# Editing a nanobody against a cyanobacterial protein

The target is a restriction endonuclease domain-containing protein from Cyanobacteriota.

Target sequence: MTQSPLCQYLSQWAKLEPQRCRQRNSRSFEVIYQGDWYSVADYPGSHGMIIAAVLDSCQQRQISCSFEYVPQSLDTPDKLQISCQSDRVIQHQDPEILTKIPEFLLEQYLIALKENQTVAQCS

Starting nanobody, numbered sequentially rather than by an antibody scheme: QVQLQESGGGLVQAGGSLRLSCAASGIPFIYFNVAWYRQTPGKQRERIAIIDTDGSINYVDSVKGRFTISRDDAKNTMYLQMNSLIPEDTAVYYCNLAVTPGDKTPEFWGRGTQVTVSS

Predicted starting complex, target first:
Amino acid sequence: MTQSPLCQYLSQWAKLEPQRCRQRNSRSFEVIYQGDWYSVADYPGSHGMIIAAVLDSCQQRQISCSFEYVPQSLDTPDKLQISCQSDRVIQHQDPEILTKIPEFLLEQYLIALKENQTVAQCS
Amino acid sequence: QVQLQESGGGLVQAGGSLRLSCAASGIPFIYFNVAWYRQTPGKQRERIAIIDTDGSINYVDSVKGRFTISRDDAKNTMYLQMNSLIPEDTAVYYCNLAVTPGDKTPEFWGRGTQVTVSS
Repeated sequence: MTQSPLCQYLSQWAKLEPQRCRQRNSRSFEVIYQGDWYSVADYPGSHGMIIAAVLDSCQQRQISCSFEYVPQSLDTPDKLQISCQSDRVIQHQDPEILTKIPEFLLEQYLIALKENQTVAQCS
Repeated sequence: QVQLQESGGGLVQAGGSLRLSCAASGIPFIYFNVAWYRQTPGKQRERIAIIDTDGSINYVDSVKGRFTISRDDAKNTMYLQMNSLIPEDTAVYYCNLAVTPGDKTPEFWGRGTQVTVSS
């Protein structure tokens, strides 16, 4: 069985930043928040911890992260706008959008992290 | 960045009602335990109402039956409906988001809103 998208992004995070994310097995990880490690997995009880850890990492790396959930009327789908570090704004229109925020935020953080590593190697 | 902002506080006569609101920006409520705390001068903050991430709701005995906590995930806002107010309810009320209530885990606080109940 394939890993969930959130677990796939957590695995990528652990490879790119082992000082902030560690993989214990295919479904279990640890993330750092303000100097302390916390166990996480892809279940609702961990999603807040994952979000908090990503936002903390953005702050420590001075990656500009904006997140805005814009509820709409019945005639207009809700919007989620996420931007990490660029003019790249990702909009999603999904009836289950609120259940997918952790994976969307982590995805955008990883893109920003990879961009920063590429720029540092070139400079 | 992450901001919690309470509103709806003020002065009210005993027996009256108030509805407090807490709007969040930069973080979604749905993934956190959401709670209201209150604090009187010289005492520690007291958690009076909480909604867990699974939707379970709990109150301290002093507010049961009079206060109702709720949240509107689409508006990223939580509420505290306060009925049958008494002078002992006078306090600064704070909204709180926490991964695990009462533990050393990530949490976020509002600035607080004053509620004053006159006799």

Every structure and outcome here comes from a computer prediction, and none has been measured in an experiment.

## Round 1: I27F and F108H

The starting design, our first reference, receives I27F in its CDR1 loop and F108H in its CDR3 loop. Predicted binding is greatly reduced.

In the reference, I27 only brushes the target's I51, L55 and F67, while F108 grazes target Y33. The variant cannot be placed reliably on the target, so its contacts are unknown. A rigid ring may fit poorly at 27, or histidine may be too polar at 108, but such light contacts do little to explain so large a drop.

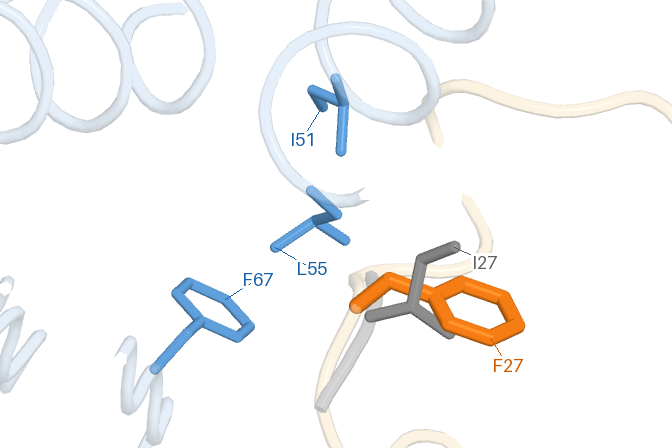
I27F overlaid on the reference pose, with the old side chain in gray, the new one in orange and target I51, L55 and F67 in blue. In every panel, a dashed line is a polar contact in that particular model; the text follows the consensus of the predictions, so the two can differ.

## Round 2: G26Y, P28D and Y31H

G26Y, P28D and Y31H all fall in CDR1, and together they give much lower predicted affinity.

G26 sits at the fringe of the interface, but P28 rests against target F67 and I101. Y31 nestles among target H47, I51, I101 and P102 and hydrogen bonds to the backbone of target L98. No dependable pose emerges for the variant. A charged aspartate and a smaller, polar ring plausibly suit this mostly hydrophobic patch badly, though the bulk added at 26 could also matter.

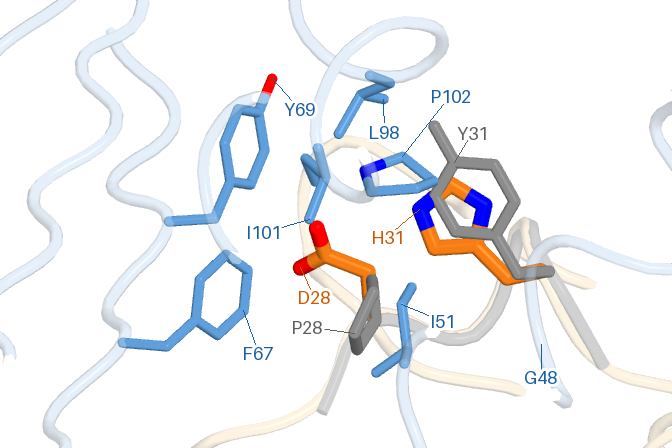
Y31H and P28D overlaid on the reference pose, near target I51, F67, L98, I101 and P102.

## Round 3: K104S and P106L

In CDR3, K104S is paired with P106L. The predicted effect is strongly negative.

The reference's K104 forms a salt bridge with target D36 and a backbone hydrogen bond with target Y38. P106 lies against target Y33, M49 and A52. Serine gives up the charge, and leucine replaces a compact ring with a longer, more flexible side chain. Either could unsettle the loop, but the modelled complex is too uncertain to tell.

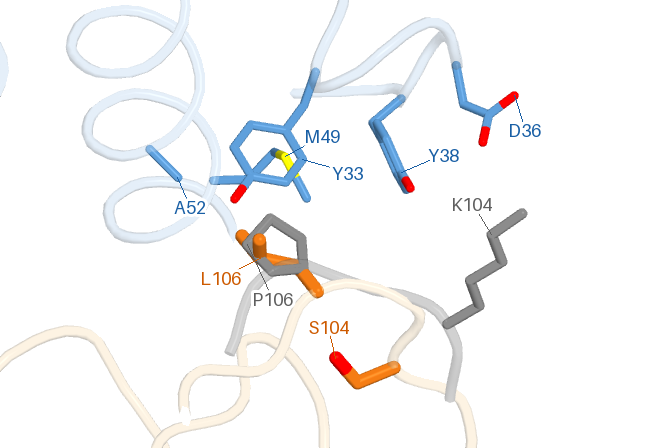
P106L and K104S with target Y33, D36, Y38, M49 and A52.

## Round 4: G26I and I30M

With G26I and I30M in CDR1, predicted binding is improved.

Glycine at 26 skims target L55 and F67, and isoleucine extends that light touch to C65 and S66 on the target's strand. M30 leans on target L98, as I30 does. Elsewhere, the binder's framework residue A74 meets target Y69, while K104 loses its salt bridge to target D36. Broader nonpolar contact may account for the gain, although neither edit is tested alone. Both carry forward into the new reference.

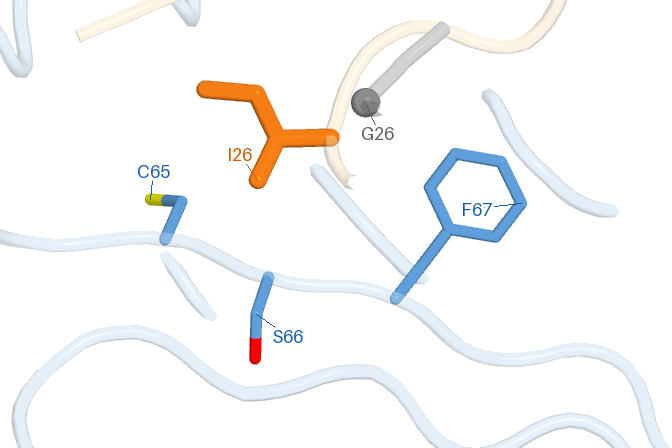
G26I beside target C65, S66 and F67.

## Round 5: P28L, E107N and F108Y

This round combines P28L in CDR1 with E107N and F108Y in CDR3. Predicted affinity is far lower.

P28 fits against target I51, F67 and I101, and leucine loses the I101 contact. Positions 107 and 108 stay peripheral. Other contacts shift too: binder I27 trades target L55 for Y69, binder A74 leaves Y69, and binder Y31 loses a hydrogen bond to the backbone of target T99. This suggests that proline helps seat CDR1, though the other edits may share the blame.

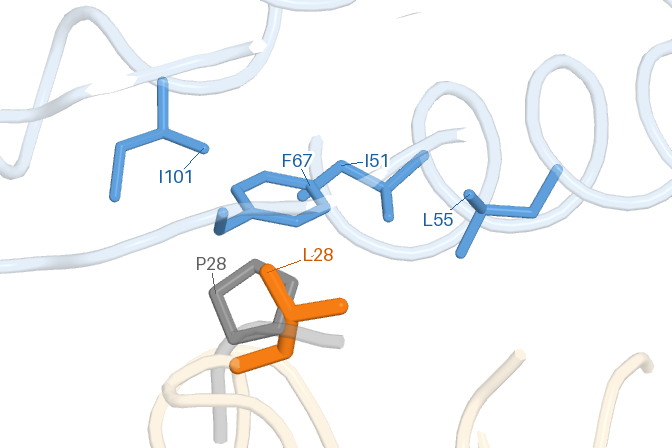
P28L among target I51, L55, F67 and I101.

## Round 6: I26G and Y31F

I26G restores the original glycine, and Y31F removes a hydroxyl group. The predicted effect is positive.

F31 cannot make tyrosine's hydrogen bonds to the backbone of target L98 and T99. Its ring still sits among target H47, I51, I101 and P102, and both it and binder M30 now press against target T99. Glycine gives up the faint contact with target C65 and S66.

The hydrogen bonds appear dispensable, perhaps because a purely nonpolar ring suits this pocket, but the reversal at 26 prevents a clean attribution. The reference now carries I30M and Y31F.

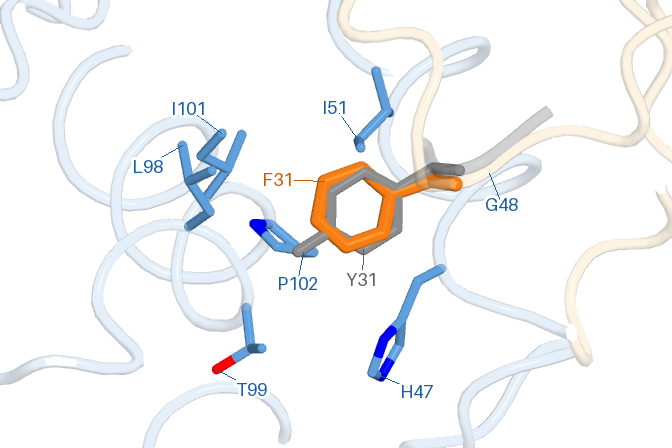
Y31F surrounded by target H47, I51, L98, T99, I101 and P102.

## Round 7: V99A, P106R and F108L

CDR3 takes V99A, P106R and F108L, and predicted binding is sharply reduced.

Before the edits, V99 touches target M49, P106 is tucked against target Y33, Y38, M49 and A52, and F108 just reaches target Y33. The variant finds no convincing position. A long, charged arginine in proline's largely nonpolar niche is a likely problem, and trimming valine may leave target M49 less covered.

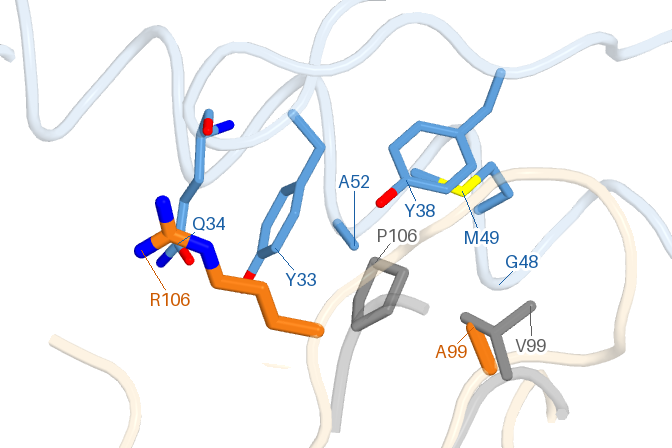
P106R and V99A overlaid on the reference pose, with target Y33, Y38, M49 and A52.

## Round 8: M30W and F31W

M30W and F31W put adjacent tryptophans in CDR1. The result is much lower predicted affinity.

M30 covers target L98 and T99, and F31 occupies the neighboring pocket lined by target H47, I51, I101 and P102. The prediction gives no trustworthy contacts for the tryptophans. Since they are also hydrophobic, size or shape is the likelier obstacle, at one position or both.

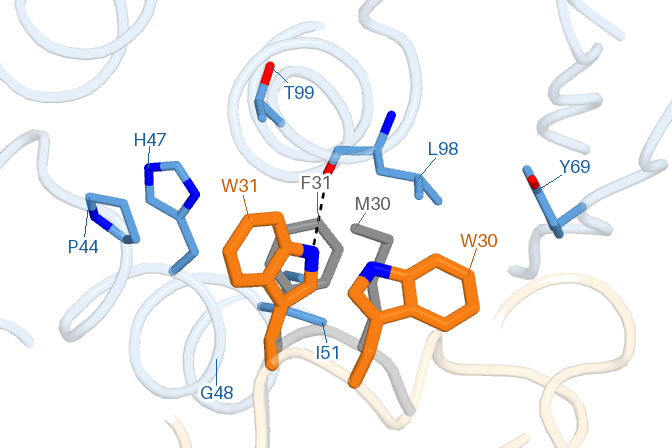
F31W and M30W with target H47, G48, I51, L98 and T99.

## Round 9: F31K, F32N and V99K

F31K and F32N in CDR1 come with V99K in CDR3. Their predicted effect is large and negative.

All of these edits replace hydrophobic interface residues: F31 in its pocket, F32 against target G48 and I51, and V99 against target M49. How the variant would sit is unresolved. Burying charged or polar groups without partners is costly, which probably makes them a poor match for this face of the target's helix.

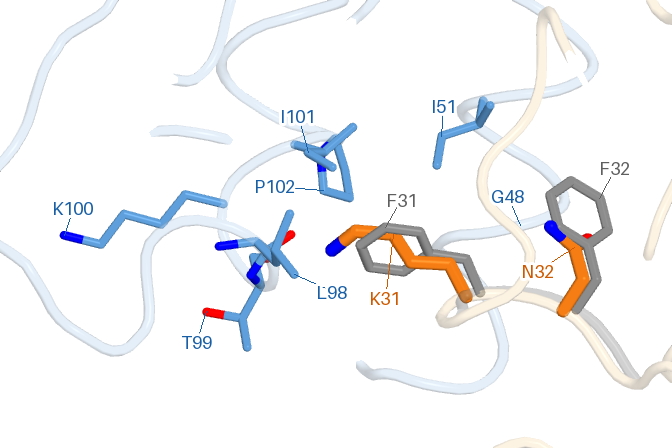
F31K and F32N overlaid on the reference pose, near target G48, I51, T99, I101 and P102.

## Round 10: V99Q, T105R and F108Y

After V99Q, T105R and F108Y in CDR3, predicted binding is heavily reduced.

The new contacts look attractive. Q99 exchanges valine's packing on target M49 for contact with target G48 and hydrogen bonds to the backbone of target G45 and M49. Where T105 rests on target Y38, R105 hydrogen bonds to target Q34 and forms a salt bridge with target D36. Y108 remains marginal.

However, binder P106 also loses its hold on target Y38. The polar bonds may not repay the lost packing and the cost of shedding water.

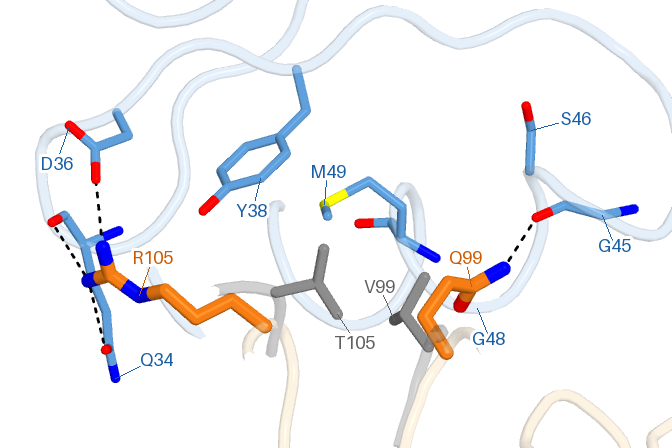
V99Q and T105R with target Q34, D36, Y38, G45, G48 and M49.

## Round 11: G26I, T100Y and P106V

G26I returns in CDR1, joined by T100Y and P106V in CDR3. Predicted affinity is higher.

This time I26 sits firmly against target C65 and S66. V106 keeps proline's contacts with target Y33, Y38 and M49 but not A52. Position 100 has no consistent contact before or after, yet its neighbors change: binder P101 settles onto target Y38 and M49, and binder V99 moves from target M49 to G48.

The gain may come from the strand contact, a reseated CDR3 or both. All three edits join I30M and Y31F in the reference.

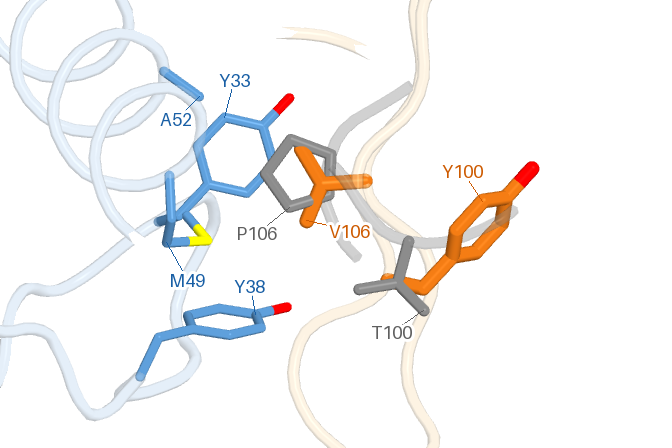
P106V and T100Y shown with target Y33, Y38, M49 and A52.

## Round 12: I26V and F108L

I26V and F108L each shrink a hydrophobic side chain, and predicted binding is reduced.

Valine only skims the target's C65 and S66, where isoleucine fits closely. F108, which in this reference lies against target A52, gives way to a leucine that merely grazes target Y33. Binder F32 also loses target I51. New contacts from V99 to target M49 and from K104 to the backbone of target W37 apparently fail to offset the looser fit.

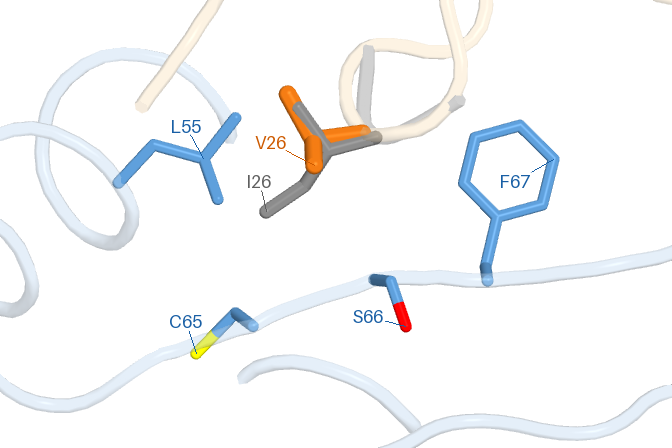
I26V beside target L55, C65, S66 and F67.

## Round 13: P28M, V106M and F108Y

Here P28M in CDR1 accompanies V106M and F108Y in CDR3. Predicted affinity falls steeply.

In the reference, P28 meets target I51, F67 and I101, V106 meets target Y33, Y38 and M49, and F108 meets target A52. The variant has no reliable placement to compare. Long, flexible methionines may be poor substitutes for compact residues, in line with the earlier leucine edits at 28 and 106, although tyrosine at 108 cannot be cleared.

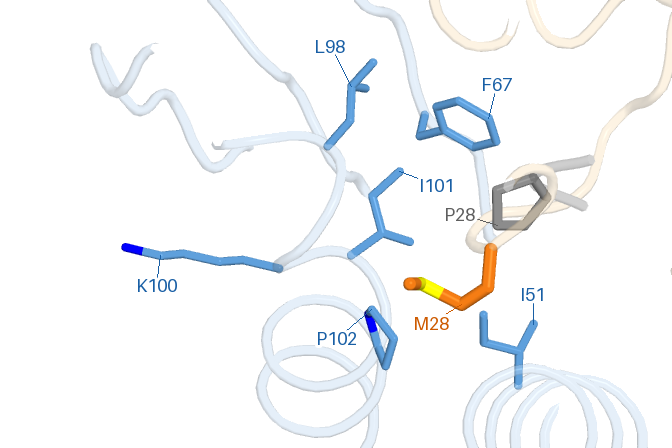
P28M overlaid on the reference pose, near target I51, F67 and I101.

## Round 14: P101D and K104N

P101D and K104N shift CDR3 toward negative charge. The predicted effect is strongly negative.

P101 covers target Y38 and M49, whereas aspartate keeps only Y38. K104 also lies along target Y38, which the shorter asparagine hardly reaches. Binder F108 gains contact with target Y33, but the thinner packing around target Y38 and M49 seems to matter more. Losing proline may also loosen the loop.

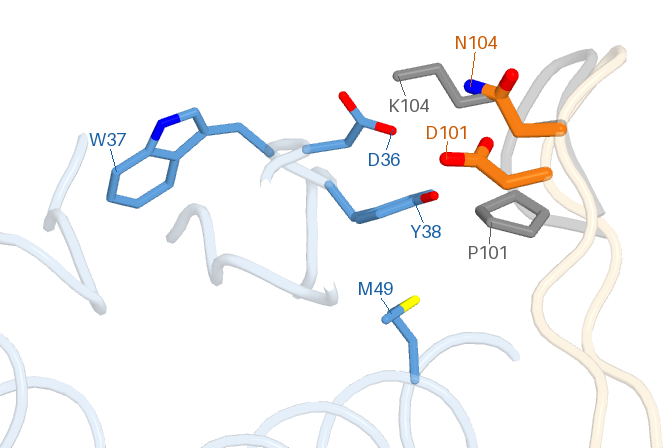
P101D and K104N with target D36, W37, Y38 and M49.

## Round 15: K104R and V106I

K104R and V106I, both in CDR3, leave predicted binding essentially unchanged.

Arginine keeps lysine's contact with target Y38, adds a hydrogen bond to it and forms a salt bridge with target D36. I106 touches target Y33, Y38 and M49, just as valine does. The added polar bonds bring no clear net benefit, perhaps because water competes for them, and neither edit is kept.

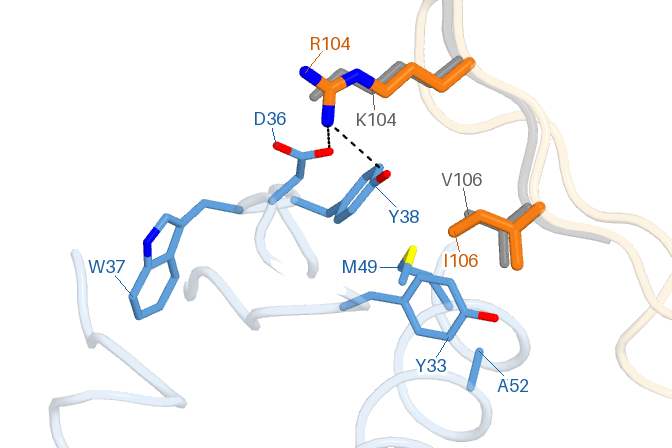
V106I and K104R with target Y33, D36, Y38 and M49.

## The final design

The best design is the reference from round 11, carrying G26I, I30M, Y31F, T100Y and P106V. Its predicted binding is greatly improved over the start, and its interface is modelled with confidence.

Final sequence: QVQLQESGGGLVQAGGSLRLSCAASIIPFMFFNVAWYRQTPGKQRERIAIIDTDGSINYVDSVKGRFTISRDDAKNTMYLQMNSLIPEDTAVYYCNLAVYPGDKTVEFWGRGTQVTVSS

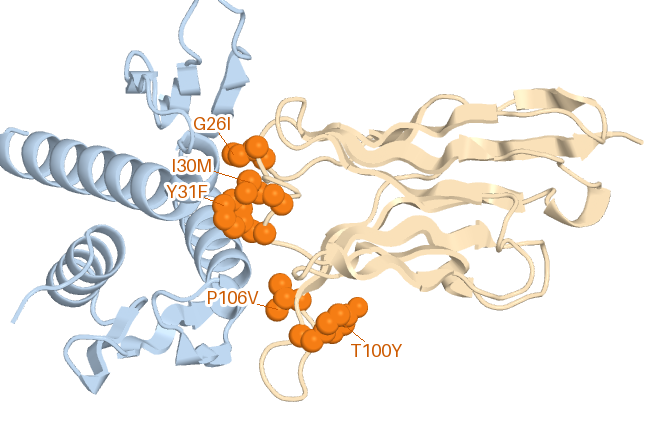
The whole final complex, with the target in pale blue, the binder in pale orange and side chains that differ from the start as orange spheres.

## What this target wants from a binder

The predictions favor closely fitted hydrophobic contact from CDR1 and CDR3. Because the edits come in groups, preferences at single positions are inferences.

In CDR1, they favor phenylalanine at 31 for the pocket formed by target H47, I51, T99, I101 and P102, and proline at 28 against target I51, F67 and I101. Nonpolar I27, M30 and F32 complete the patch. Isoleucine at 26 can reach target C65 and S66, though glycine is also workable. The framework contributes too: S25 makes a backbone hydrogen bond with target F67, N76 rests against that same residue, and A74 meets target Y69.

In CDR3, the predictions favor compact nonpolar residues at 99, 101 and 106, covering target Y33, Y38, G48 and M49. Position 106 accommodates proline, valine or isoleucine. Lysine or arginine at 104 is long enough to lie along target Y38, and phenylalanine is the best-supported choice at 108, beside target A52.

The predictions disfavor designs that put charged or polar side chains in place of the central hydrophobic ones, replace P28, or crowd 30 and 31 with tryptophans. Extra hydrogen bonds and salt bridges are not expected to make up for lost packing.